# Designing a nanobody against 8-oxo-dGTP diphosphatase

The target, 8-oxo-dGTP diphosphatase: MARWEPVQTERASESEQTERRDPKVVVGAAIIADGRVLACARSAPPEVAGMWEFPGGKVEPGESETAALVRECAEELAVRVEIGDRVGRNVRMAHGRSVLKVYAARLLHGDRPKALEHSALRWLSAAELDTVTWLPADAPIVAALRPLLLAD

The starting nanobody, numbered sequentially rather than by an antibody scheme: QVQLVESGGGLVQAGDSLRLSCAASGLTISSYPMGWFRQAPGREREFVASIKASDGSTYGTDSVKGRFAISRDNAKNTMYLQMNSLKPEDTAVYYCAAWNVRGFSPIKFYWGQGTQVTVSS

All structures and binding changes here are computed predictions, not lab measurements.

## 1. Ser105→Glu

Ser105→Glu, in the binder's CDR3 loop, is predicted to bind more weakly than the starting design, our initial template. Ser105 makes a backbone hydrogen bond to target Arg106, whereas the glutamate variant has no reliable binding pose. Its negative charge may sit badly near target Glu82, which touches the next residue in the loop.

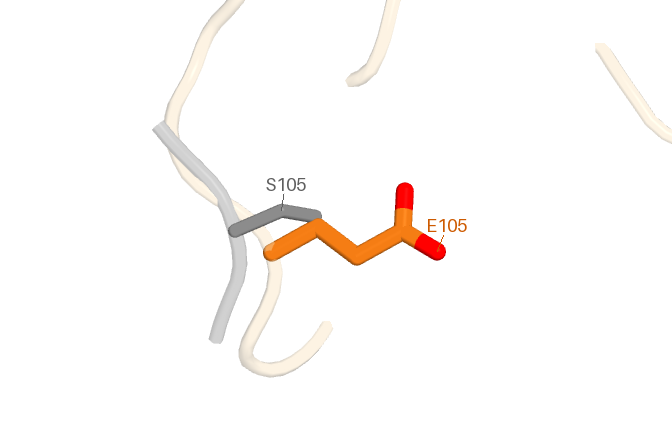
Ser105→Glu, with the old side chain gray and the new one orange; target residues, blue in close-ups, are too distant to appear here. In every panel, a dashed line is a polar contact in that particular model; some don't hold up in repeat predictions, and the text doesn't count them.

## 2. Pro33→Lys

In CDR1, Pro33→Lys is disfavored by the calculation. The proline rests against Ala151 and Asp152 at the end of the target chain. With lysine, the nanobody cannot be placed with confidence. A positive charge might seem suited to that aspartate, but the long side chain may not fit.

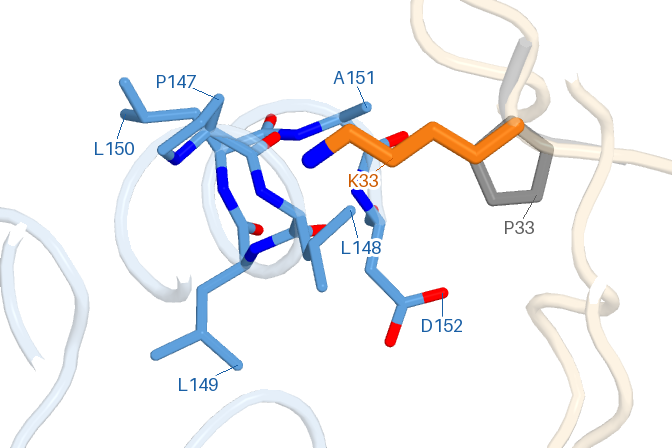
Pro33→Lys laid onto the template's pose, beside target residues Pro147 through Asp152.

## 3. Pro33→Trp

Pro33→Trp is expected to reduce affinity. Proline's contacts with target Ala151 and Asp152 give way to an uncertain pose. Lysine and tryptophan differ chemically, but both are larger than proline and free up the backbone, suggesting that this position needs compactness, rigidity or both.

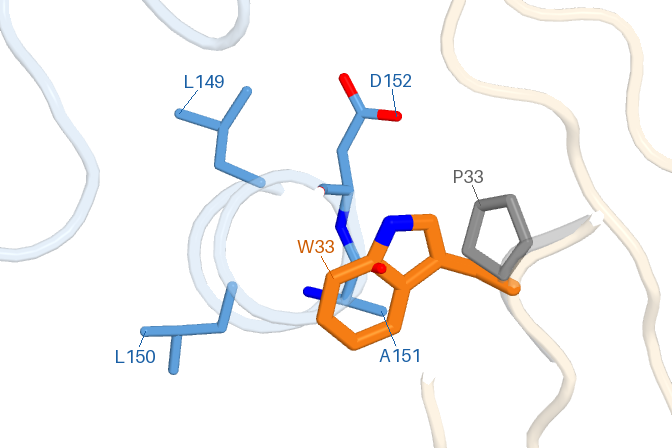
Pro33→Trp overlaid on the template's pose, with target Leu149, Leu150, Ala151 and Asp152.

## 4. Lys52→Ile

The calculation disfavors Lys52→Ile, in CDR2. Lys52 lies against target Ala151 and Asp152, and no dependable pose emerges with isoleucine. A flexible, positive side chain plausibly suits this acidic chain end better than a branched hydrocarbon, although the template shows no salt bridge from this lysine.

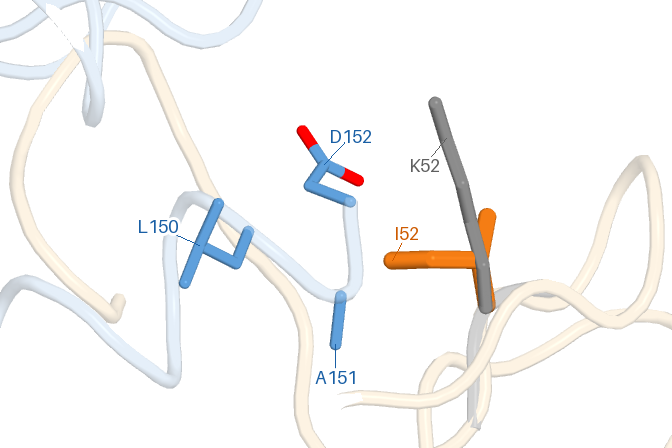
Lys52→Ile laid onto the template's pose, near target Leu150, Ala151 and Asp152.

## 5. Tyr59→Thr

With Tyr59→Thr in CDR2, the nanobody is predicted to bind more weakly. Tyr59 leans on Leu150, in a target helix, while the variant's placement is uncertain. Threonine is probably too short to replace the ring's broad contact with the leucine.

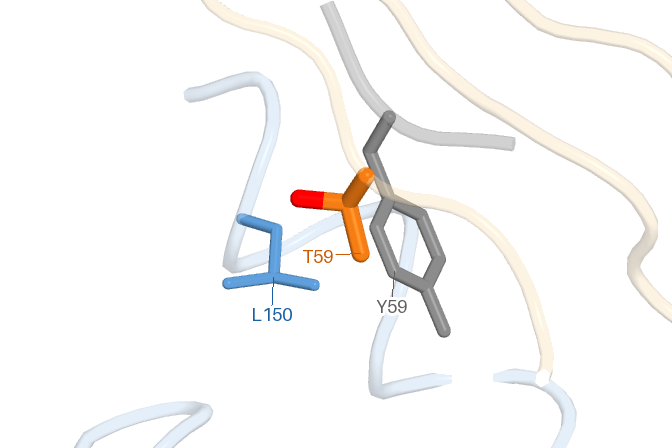
Tyr59→Thr beside target Leu150.

## 6. Trp99→Tyr

Trp99→Tyr, in CDR3, is predicted to bind more tightly and becomes the template. Tryptophan touches target Leu148 and Ala151 and hydrogen-bonds to the Leu148 backbone. Tyrosine gives up that bond and sits against target Pro147 and Leu148.

Elsewhere, binder Phe37 meets target Pro147, binder Tyr59 reaches target Arg146, and binder Ser54 hydrogen-bonds to target Asp152. Binder Pro33 and Val101 lose contact with that aspartate, as does binder Lys52 with target Ala151. The smaller ring may let the nanobody settle more comfortably against the helix.

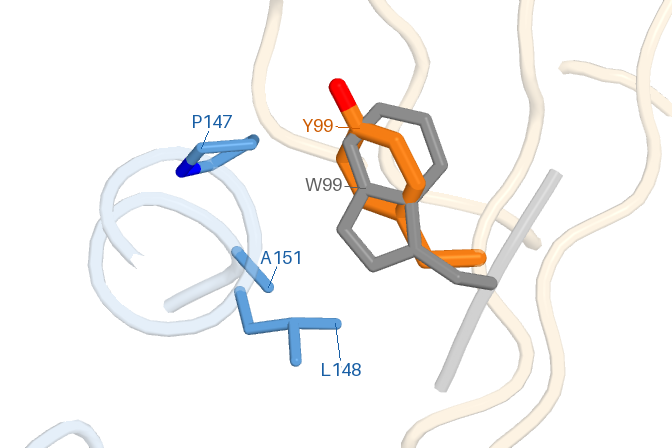
Trp99→Tyr with target Pro147, Leu148 and Ala151.

## 7. Phe109→Leu

Phe109→Leu, in CDR3, is expected to reduce affinity sharply. In the template, Phe109 makes a backbone hydrogen bond to target Asp85 and presses against target Leu148, linking a strand to the helix. The variant yields no trustworthy pose. Leucine is also hydrophobic and has the same backbone groups, so the ring's reach and flat shape are probably what it lacks.

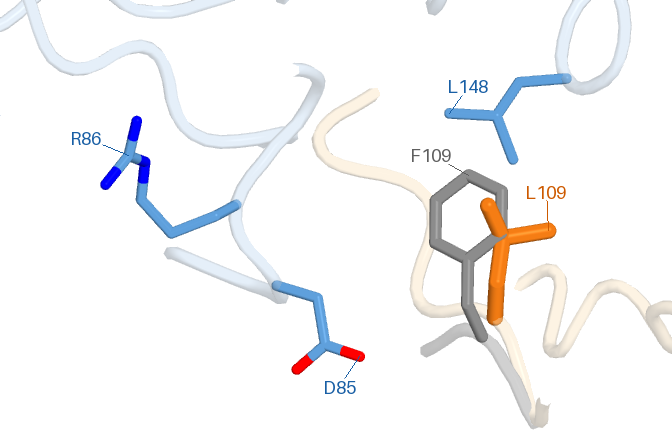
Phe109→Leu overlaid on the template's pose, with target Asp85, Arg86 and Leu148.

## 8. Ser105→Gly

Ser105→Gly leaves predicted binding about the same, and the template keeps its serine. Glycine preserves the backbone hydrogen bond to target Arg106, which suggests that the serine side chain is dispensable, even though glutamate is a poor substitute.

Other shifts appear to cancel out. Binder Phe109 gains contacts with target Asp85 and Val87, while binder Tyr59, Tyr99 and Ile107 part from target Arg146, Pro147 and Leu148, respectively.

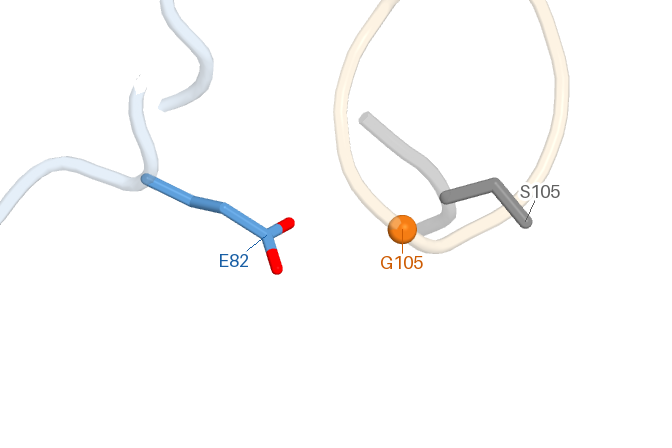
Ser105→Gly near target Glu82.

## 9. Ile29→Phe

The CDR1 change Ile29→Phe is disfavored by the calculation. Neither residue touches the target consistently, though binder Ile107 loses its contact with target Leu148. An indirect effect on loop shape is possible, but the contacts offer no clear explanation.

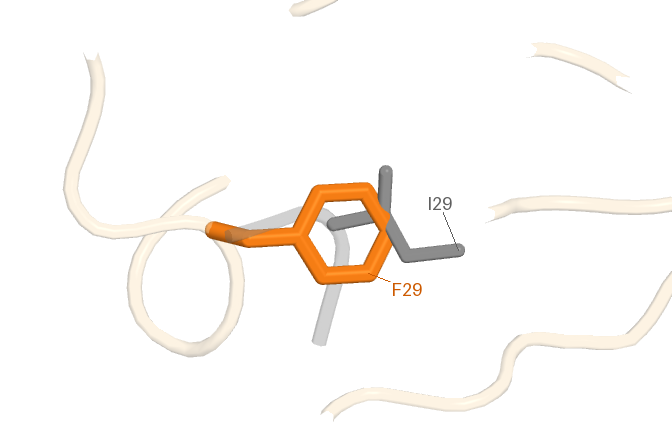
Ile29→Phe, with no target residue close enough to draw.

## 10. Ile29→Phe/Arg102→Lys/Ser105→Gly

Together, Ile29→Phe/Arg102→Lys/Ser105→Gly are expected to enhance affinity, and all three enter the template. Phe29 still has no lasting contact with the target. In CDR3, Arg102 makes a backbone hydrogen bond to target Arg106, whereas its replacement lysine only grazes target Asp152. Binder Gly105 keeps its own backbone bond to target Arg106.

Binder Phe109 gains a contact with target Asp85, and the same contacts disappear as with Ser105→Gly alone, which does little to explain the gain. Separately, Ile29→Phe is disfavored and Ser105→Gly is neutral. Arg102→Lys is untested alone, so the benefit could come from the lysine or from the combination.

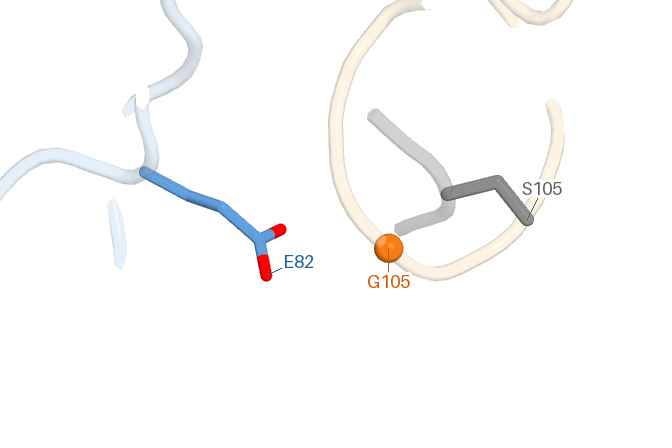
The Ser105→Gly change in this variant, near target Glu82.

## 11. Gly103→Trp

Gly103→Trp, in CDR3, is predicted to bind much more weakly. The glycine only brushes target Arg106, yet tryptophan leaves the nanobody without a convincing pose. Light contact need not mean spare room: the large ring may collide with the target's strands, or the loop may need a bend that glycine makes easily.

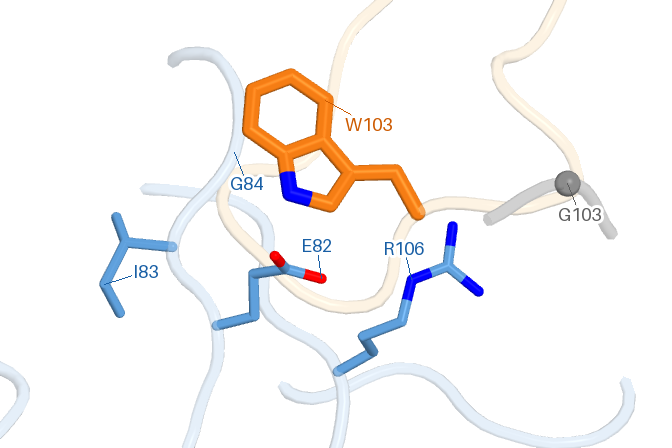
Gly103→Trp laid onto the template's pose, with target Glu82, Ile83, Gly84 and Arg106.

## 12. Tyr99→Ser

The calculation strongly favors Tyr99→Ser, which is carried into the template. Tyrosine at this stage contacts target Leu148 and Ala151, while serine hardly reaches Leu148. Meanwhile, binder Val101 gains a contact with target Ile32.

From tryptophan to tyrosine to serine, each reduction in size improves the prediction. A reasonable inference is that bulk at this position keeps the rest of CDR3 from seating well, costing more than its own contacts contribute.

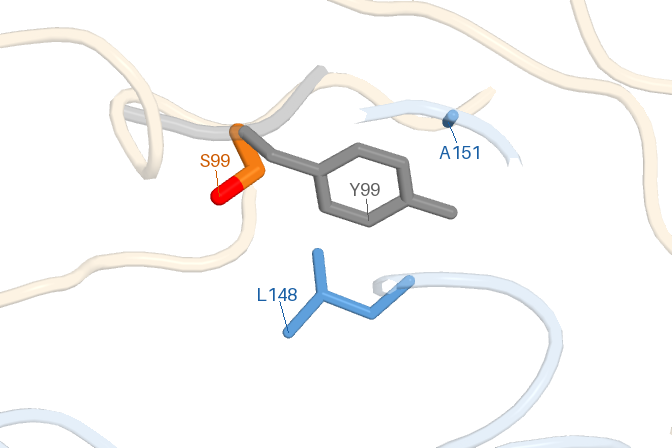
Tyr99→Ser beside target Leu148 and Ala151.

## 13. Ile107→Lys

Ile107→Lys, in CDR3, is expected to reduce affinity greatly. Isoleucine nestles among target Ile32, Ala104, Ala105 and Arg106, and its backbone hydrogen-bonds to that of target Asp85. The lysine variant cannot be positioned reliably. It would probably bury a charge in a largely nonpolar patch, giving up favorable interactions with water for little in return.

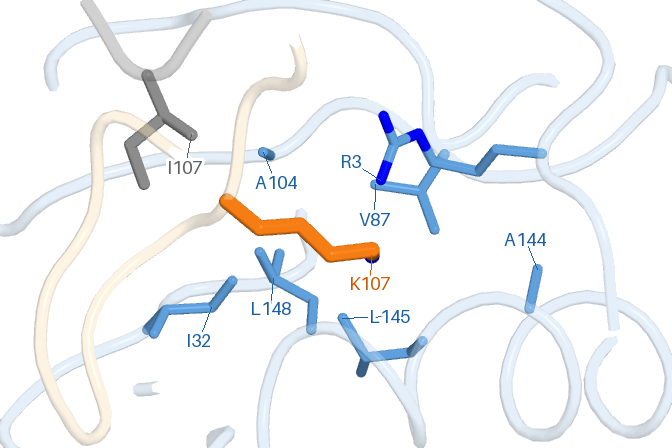
Ile107→Lys overlaid on the template's pose, among target Arg3, Ile32, Val87, Ala104, Ala144, Leu145 and Leu148.

## 14. Ser50→Phe

With Ser50→Phe in CDR2, the nanobody is predicted to bind more weakly. Serine touches target Ala151, and phenylalanine reaches target Leu150 as well. Binder Ser54 gains a hydrogen bond to target Asp152, but binder Ile107 loses contact with target Ala105. The added bulk at the helix may nudge CDR3 out of its preferred seat on the strands.

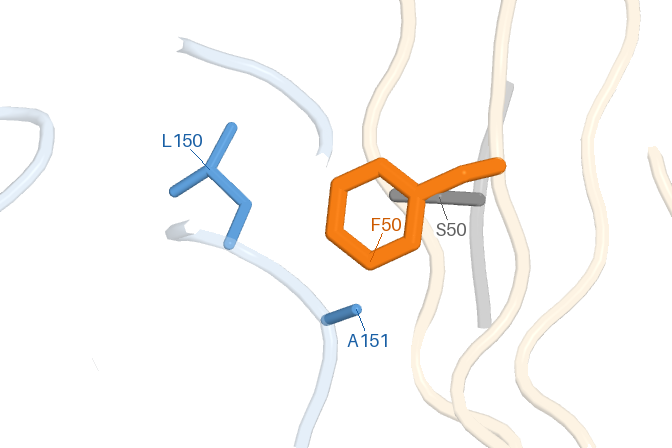
Ser50→Phe with target Leu150 and Ala151.

## 15. Pro106→His

Pro106→His, in CDR3, is strongly disfavored by the calculation. The proline lies against target Glu82, and the histidine variant has no well-defined pose. Because proline restricts the backbone, it may hold the neighboring binder Ile107 in position in a way that histidine cannot.

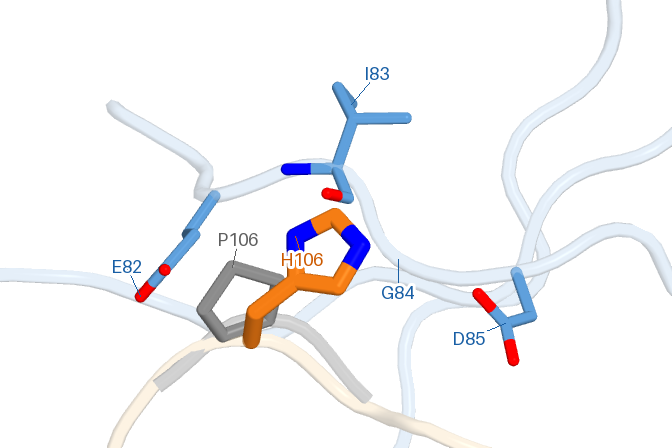
Pro106→His near target Glu82, Ile83, Gly84 and Asp85.

## What the predictions favor

The best design is variant 12, carrying Ile29→Phe/Trp99→Ser/Arg102→Lys/Ser105→Gly relative to the start. It is predicted to bind far more tightly than the starting nanobody, with a confidently modelled interface.

Its sequence: QVQLVESGGGLVQAGDSLRLSCAASGLTFSSYPMGWFRQAPGREREFVASIKASDGSTYGTDSVKGRFAISRDNAKNTMYLQMNSLKPEDTAVYYCAASNVKGFGPIKFYWGQGTQVTVSS

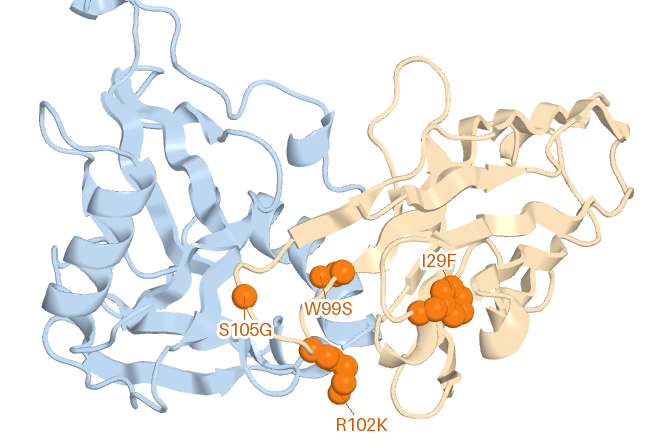
The final complex, with the target pale blue, the binder pale orange and side chains that differ from the start as orange spheres.

The predictions favor a binder whose CDR3 lies closely along the target's strands. Binder position 107 suits a hydrophobic side chain, isoleucine here, against target Ile32 and Ala104. Position 109 suits an aromatic ring reaching target Val87, Ala104 and Leu148. Both make backbone hydrogen bonds to target Asp85, which also forms a salt bridge with binder Lys108. Binder Asn100, Val101, Gly103 and Gly105 make backbone hydrogen bonds to target Arg106.

That loop fares best with compact supporting residues: serine at 99, glycine at 103, glycine or serine at 105 and proline at 106.

At the target's terminal helix and tail, the calculation prefers binder Pro33 and a small Ser50 against target Ala151, binder Lys52 near target Asp152, and the ring of binder Tyr59 on target Leu150. The binder's framework adds Phe37 and Phe47 against target Pro147, though neither is varied here.

The changes to avoid in the binder, by these predictions, are bulk at 33, 50, 99 or 103, a negative charge at 105 and a positive one at 107. So are losing the lysine at 52, the proline at 106 or the rings at 59 and 109. Extra contact with the helix seems to matter less than letting CDR3 sit snugly on the strands.